# Mutations in a nanobody directed at a helix-turn-helix protein

The target was a helix-turn-helix protein from Sphingobacteriaceae.

Target sequence, possibly a single domain of the protein: MAKKEKKEPIYRIGAILAEQGVKKEVFAGLVGVNSGTVSEWINHKGYPEASRLPKIAEVLNVNRQLLLIETKPKEGKSPAQIKTEEKETR

Starting nanobody (VHH), numbered sequentially along the chain: QVKLQESGGGLVQPGESLTLSCAVSVRLSNVGWMGWYRQAPGKQREMVASILRSGETVYLDSVKGRFTVSRDNTKNTVKLQMNSLKPEDTAIYYCNAHYRYGGRVRTYWGQGTQVTVSS

This is the structural model for those sequences.
Amino acid sequence: MAKKEKKEPIYRIGAILAEQGVKKEVFAGLVGVNSGTVSEWINHKGYPEASRLPKIAEVLNVNRQLLLIETKPKEGKSPAQIKTEEKETR
Amino acid sequence: QVKLQESGGGLVQPGESLTLSCAVSVRLSNVGWMGWYRQAPGKQREMVASILRSGETVYLDSVKGRFTVSRDNTKNTVKLQMNSLKPEDTAIYYCNAHYRYGGRVRTYWGQGTQVTVSS
Repeated sequence: MAKKEKKEPIYRIGAILAEQGVKKEVFAGLVGVNSGTVSEWINHKGYPEASRLPKIAEVLNVNRQLLLIETKPKEGKSPAQIKTEEKETR
Repeated sequence: QVKLQESGGGLVQPGESLTLSCAVSVRLSNVGWMGWYRQAPGKQREMVASILRSGETVYLDSVKGRFTVSRDNTKNTVKLQMNSLKPEDTAIYYCNAHYRYGGRVRTYWGQGTQVTVSS
């Protein structure tokens, strides 16, 4: 079987499944994909189509944004942009 | 917290019907999807039927048209109607629930109920 290259991790679906105790075969059946497709998502070798994200969020019972891996803003913002963002902090 | 109690298993002849029931200790409006799973001796546990919060259902191919899963929020129960039972349906059947409490979602399992279809 040919190896697939890892892609940049974008989705935390695997982490959520482990946290909730949901087996990938169960998740795959509920979403309507084969478990090999879920394995690719979990191992960052493929991405779900954006149109599937509402269903994935429903099945995992999480807000849609929780499917994404949290990242930091990149450096290089202007001083004005930094001040505005600090007022909006968490 | 979430407690699941299955009932309705038993010994039947091929072609007969059984209804499994699962009593859930929390309001079903707080339960996401629920499912029925089975495990025959020497085999891995497999999904038989699931029902999403939306009401959408998913079935194992070999039970489609014979089994029906449903939720009754007023009675706080989930049922599996099993028609045209075959010896290969013999297994322990488990109820399973996906429930959000606080900020956490977890999966809960019942103790199982035996279904035996004589050969």

All structures and outcomes were computed by structure prediction, not measured in an experiment.

## V105I

The first candidate lengthened V105, a CDR3 residue of the nanobody that rested against target Q20 and N61, to isoleucine. The mutation was predicted to stabilize the complex, and this became the best design so far. I105 kept both partners, and its extra carbon may have filled the space beside them better. Elsewhere, binder M47 and W109 gained contacts with target G29 and V26, respectively, while binder V58 eased away from target L30.

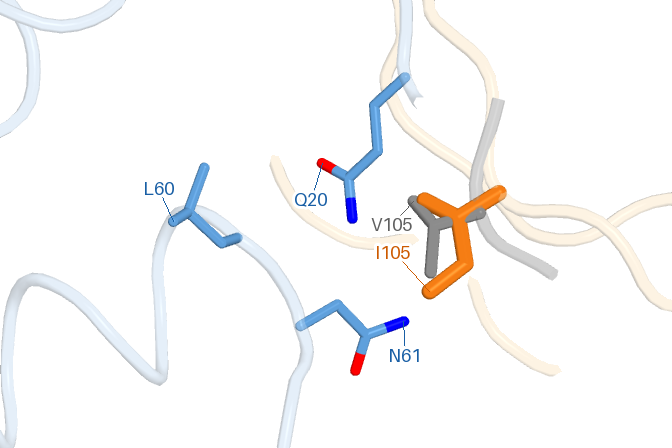
V105I, with the old side chain in gray, the new one in orange, and target Q20, L60 and N61 in blue. The close-ups each come from a single predicted structure, whose polar contacts are dashed; the text counts only contacts that most of the models share.

## T107P

Proline replaced CDR3 residue T107, which formed hydrogen bonds to the backbone of target Q20, including one from its own backbone. This was predicted to be highly damaging and was not kept. No reliable binding arrangement emerged. Proline has neither an amide hydrogen nor a hydroxyl, so it probably could not maintain the pairing.

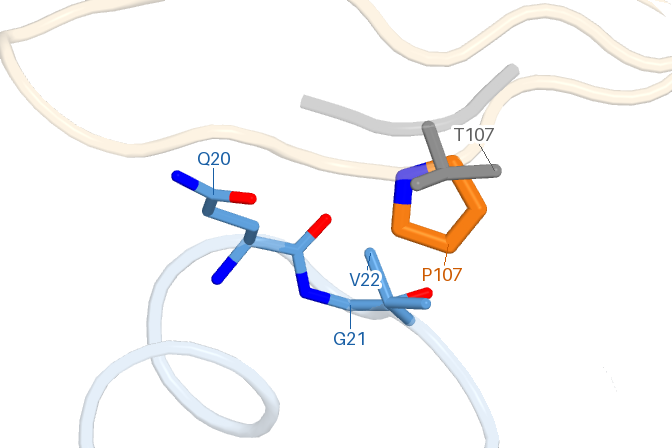
T107P, overlaid on the earlier design's pose, with target Q20, G21 and V22.

## V58T

In CDR2, V58 only grazed target G29 and L30. Its exchange for threonine was computed to be strongly unfavorable, and valine stayed. The nanobody could no longer be placed with confidence. A hydroxyl may be poorly suited to this nonpolar patch, although such light contact hardly explains the size of the loss.

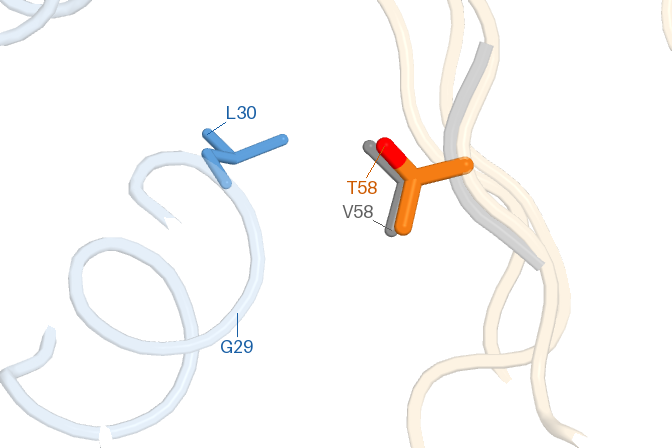
V58T, superimposed on the earlier pose, with target G29 and L30.

## E56I

This candidate put isoleucine in place of CDR2 residue E56, the salt-bridge partner of target K55. It was predicted to destabilize the complex severely and was discarded. Its binding mode was uncertain, plausibly because a hydrocarbon side chain cannot balance the lysine's positive charge.

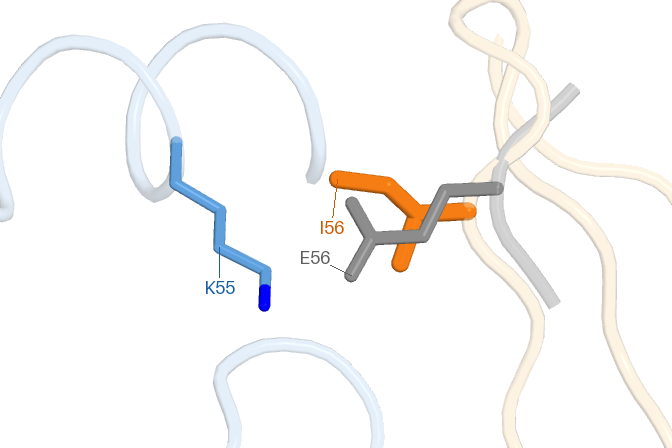
E56I beside target K55.

## W33L

W33 in CDR1 covered target V22, V26, L30 and V59 and formed a hydrogen bond to the V59 backbone. Leucine here was predicted to be tolerated, with essentially no net change, so the best design so far kept tryptophan.

L33 reached only V22 and L30, but its neighbors adjusted. Binder M47 shifted from target G29 to V26, binder L52 shifted from target K55 to V59, and binder V58 gained a contact with V26 as binder Y37 lost one. This repacking of nonpolar groups may have compensated for the missing ring.

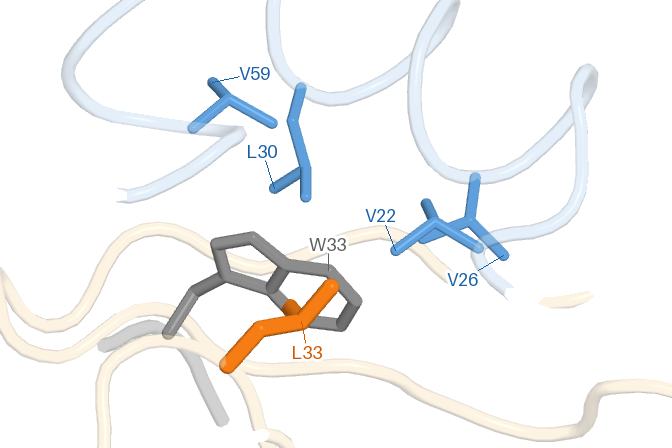
W33L with target V22, V26, L30 and V59.

## R100Y

Tyrosine was substituted for CDR3 residue R100, which at this stage made only marginal contact with target N61. The result was computed to be very unfavorable, and arginine was retained. No dependable pose was found. A rigid ring might fit less easily than a flexible, charged chain, but the contacts did not establish a cause.

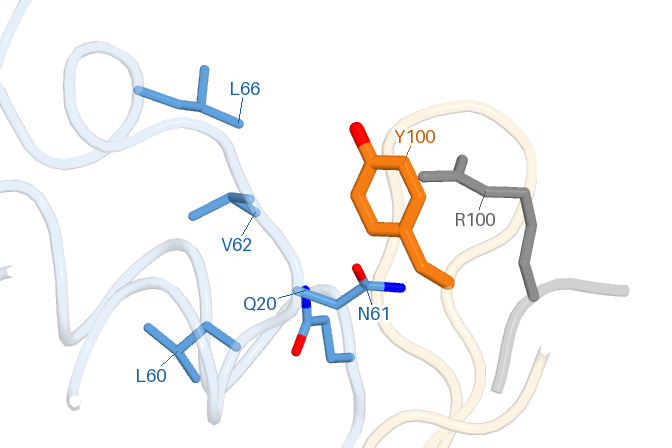
R100Y, overlaid on the earlier pose, with target Q20, L60, N61, V62 and L66.

## L52V

L52 in CDR2 lay against target L30 and K55. Shortening it to valine was predicted to be severely damaging, and the mutation was dropped. The complex had no well-defined arrangement, perhaps because valine, which branches closer to the backbone, could not reproduce the reach and shape of leucine.

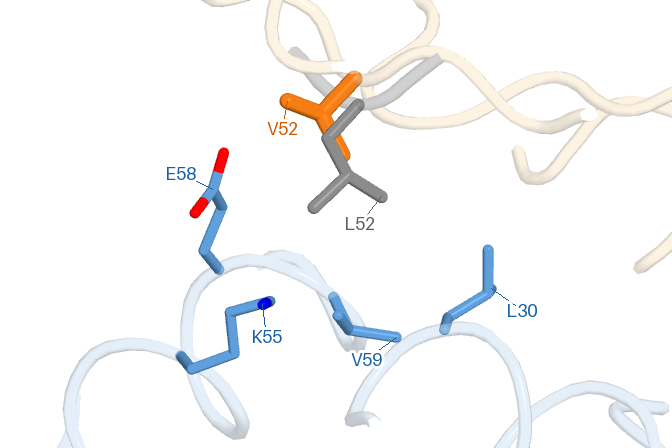
L52V, placed on the earlier pose, with target L30, K55, E58 and V59.

## N96F

At the base of CDR3, N96 scarcely reached target V26 and was changed to phenylalanine. This candidate was predicted to stabilize the complex greatly and became the best design so far.

F96 pressed against V26, suggesting that a large nonpolar ring suited this hydrophobic spot better than a small amide. The nanobody framework also engaged more of the target, with Y37 meeting target K23 and R45 meeting K23 and E25. Meanwhile, binder L52 loosened from target K55, and binder S54 lost its hydrogen bonds to target E58.

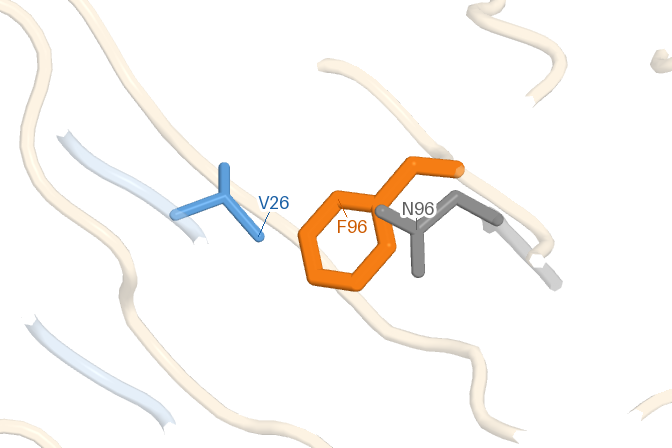
N96F next to target V26.

## H98L+R100S+I105H

Three CDR3 residues changed together. H98 had formed a hydrogen bond with target Q20 and leaned on L60, R100 had bonded to the backbone of target N61, and I105 had rested on Q20 and N61. The combination was predicted to destabilize the complex strongly and was rejected. It gave no trustworthy pose. Lost hydrogen bonding and altered packing around Q20 and N61 are plausible causes, though no single mutation could be blamed.

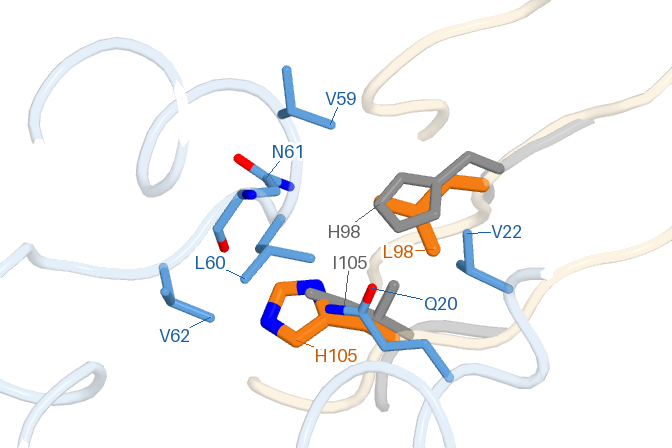
I105H and H98L with target Q20, V22, V59, L60, N61 and V62.

## T57E

T57 in CDR2, which had no persistent contact with the target, became glutamate. The mutation was computed to be roughly neutral and was not adopted from this candidate. E57 likewise stayed clear of the target, which probably explains why the added charge mattered so little.

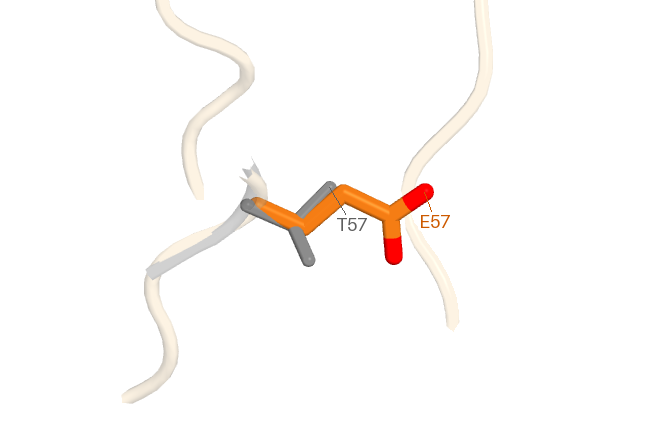
T57E, with no target residue near enough to be drawn.

## Y99L

Leucine replaced Y99, a CDR3 residue without a steady partner on the target. The change was predicted to be damaging, so tyrosine remained. L99 also made no lasting contact, and binder R45 lost its packing against target K23. The aromatic ring may have supported the shape of CDR3, an indirect role that the contacts could not confirm.

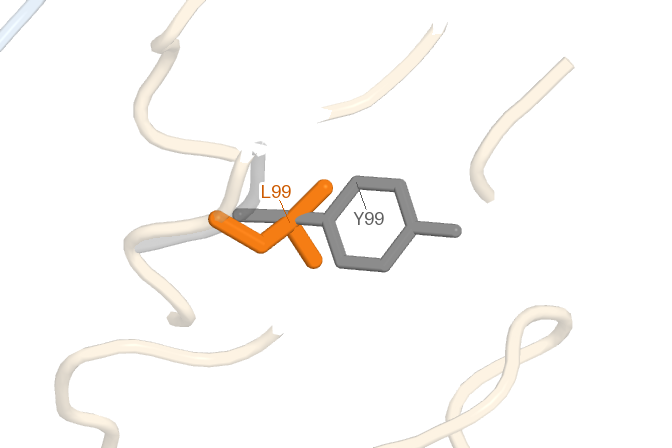
Y99L, with no target residue within drawing range.

## S54R+E56P+R106K

This candidate altered two loops. In CDR2, S54 had brushed target E58, while E56 had paired with target K55 and sat near the like-charged E58. In CDR3, R106 had lightly touched target Q20. Together the mutations were computed to be highly unfavorable, and none was carried forward. The pose was unresolved. Removal of the salt bridge would be consistent with E56I, but proline's backbone constraint or either accompanying mutation could also have contributed.

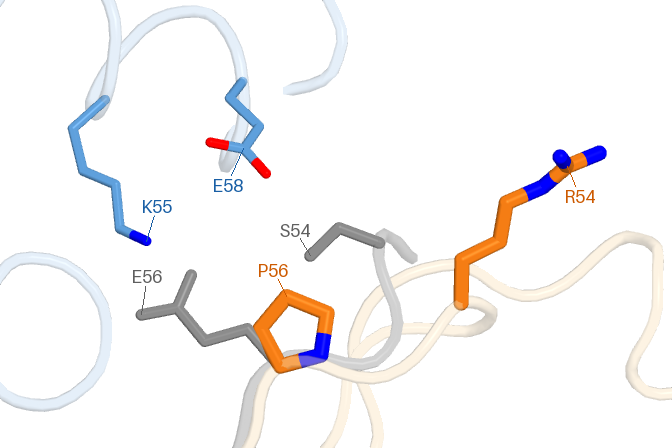
E56P and S54R, superimposed on the earlier pose, with target K55 and E58.

## R53S

R53 in CDR2 made only glancing contact with target N61. Serine in its place was predicted to destabilize the complex sharply, leaving the best design so far unchanged. No reliable interface was obtained, and the faint original contact does not account for so large an effect.

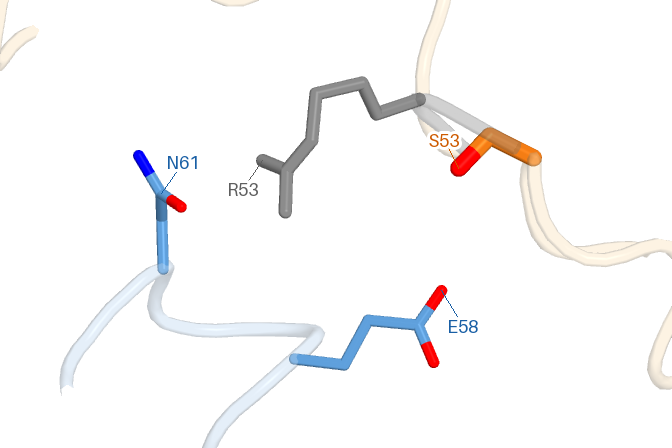
R53S with target E58 and N61.

## L52Y

CDR2 residue L52, by now only skimming target L30, K55 and E58, was enlarged to tyrosine. This was predicted to be very damaging, and leucine again stayed. The nanobody's position was left uncertain. Since both the smaller valine and the bulkier tyrosine fared badly, the site may need leucine's particular shape, whether to fit the target or to organize the loop.

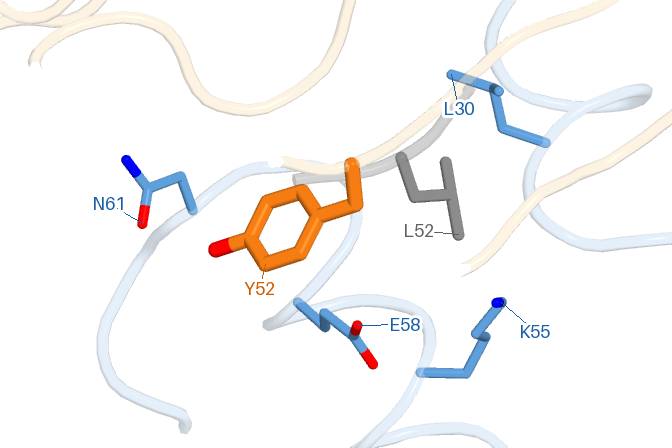
L52Y with target L30, K55, E58 and N61.

## L28V+G32N+T57E

Two CDR1 mutations, L28V and G32N, were combined with T57E in CDR2. None of the original residues had touched the target consistently. The set was predicted to be advantageous, and all three mutations were kept.

N32 formed hydrogen bonds to the backbone of target E58 and V59 and lay against N61, whereas V28 and E57 had no steady contacts. An amide side chain suits the backbone groups exposed near a helix end, so G32N is a plausible source of the gain, especially as T57E alone had been neutral. However, no candidate separated it from L28V.

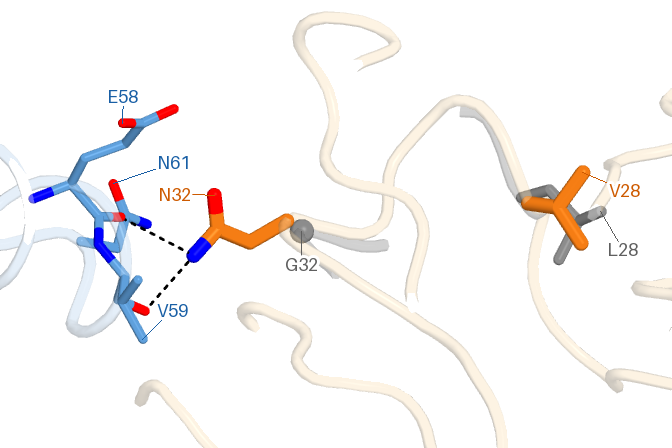
G32N and L28V with target E58, V59 and N61.

## S50Y+S54K+T107Q

Larger residues replaced CDR2 serines S50 and S54, which had just reached target L30 and E58, respectively, and CDR3 residue T107, which had hydrogen-bonded to the backbone of target Q20. The candidate was computed to be strongly unfavorable and was set aside. It yielded no convincing pose. Crowding near L30 or loss of the threonine hydroxyl might have been responsible, but the three effects could not be disentangled.

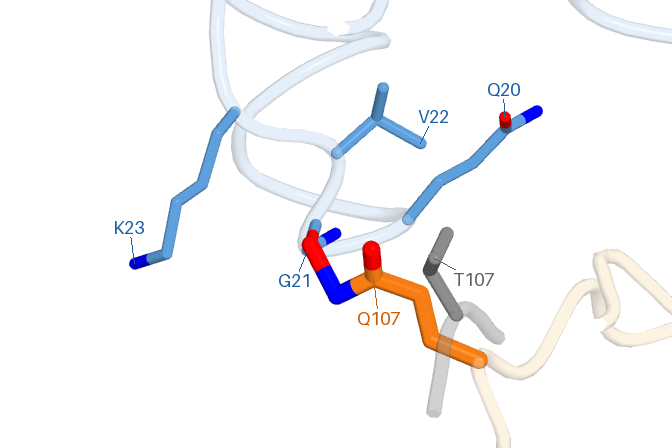
T107Q with target Q20, G21, V22 and K23.

## The resulting design and the target's preferences

The best design overall carried L28V+G32N+T57E+N96F+V105I. These mutations were predicted to stabilize the complex greatly relative to the start, and the interface was modelled with confidence.

Final sequence: QVKLQESGGGLVQPGESLTLSCAVSVRVSNVNWMGWYRQAPGKQREMVASILRSGEEVYLDSVKGRFTVSRDNTKNTVKLQMNSLKPEDTAIYYCFAHYRYGGRIRTYWGQGTQVTVSS

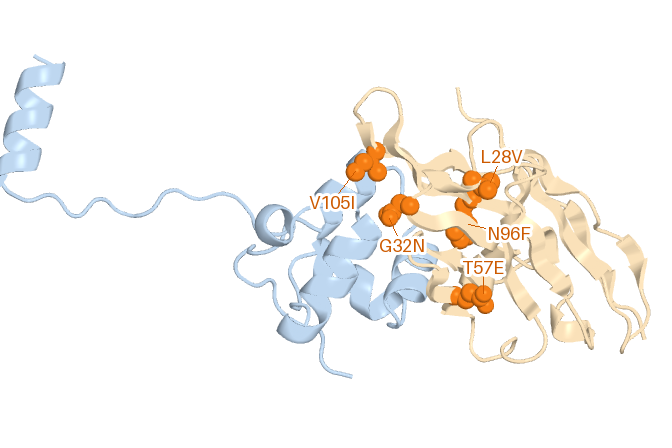
The whole final complex, with the target in pale blue, the nanobody in pale orange, and side chains that differ from the start as orange spheres.

The predictions favored nonpolar coverage of the target patch formed by V22, V26, L30 and V59. Binder W33 and F96 supplied it together with framework residues Y37, M47 and W109. A large hydrophobic side chain at position 96 brought the clearest gain, while position 33 accepted leucine as well as tryptophan.

Around this patch, the favored design satisfied polar groups. Binder T107 paired with the backbone of target Q20, binder H98 also bonded to Q20, and isoleucine at 105 was preferred to valine beside Q20 and N61. The amide of binder N32 engaged the backbone of target E58 and V59. An acidic residue at binder position 56 and a basic one at 45 formed salt bridges with target K55 and E25, respectively.

The predictions argued against proline at binder position 107, loss of the charge at 56, polar threonine at 58, and either valine or tyrosine at 52. They also favored keeping R53, Y99 and R100, a reminder that a residue with little direct contact was not necessarily free to change.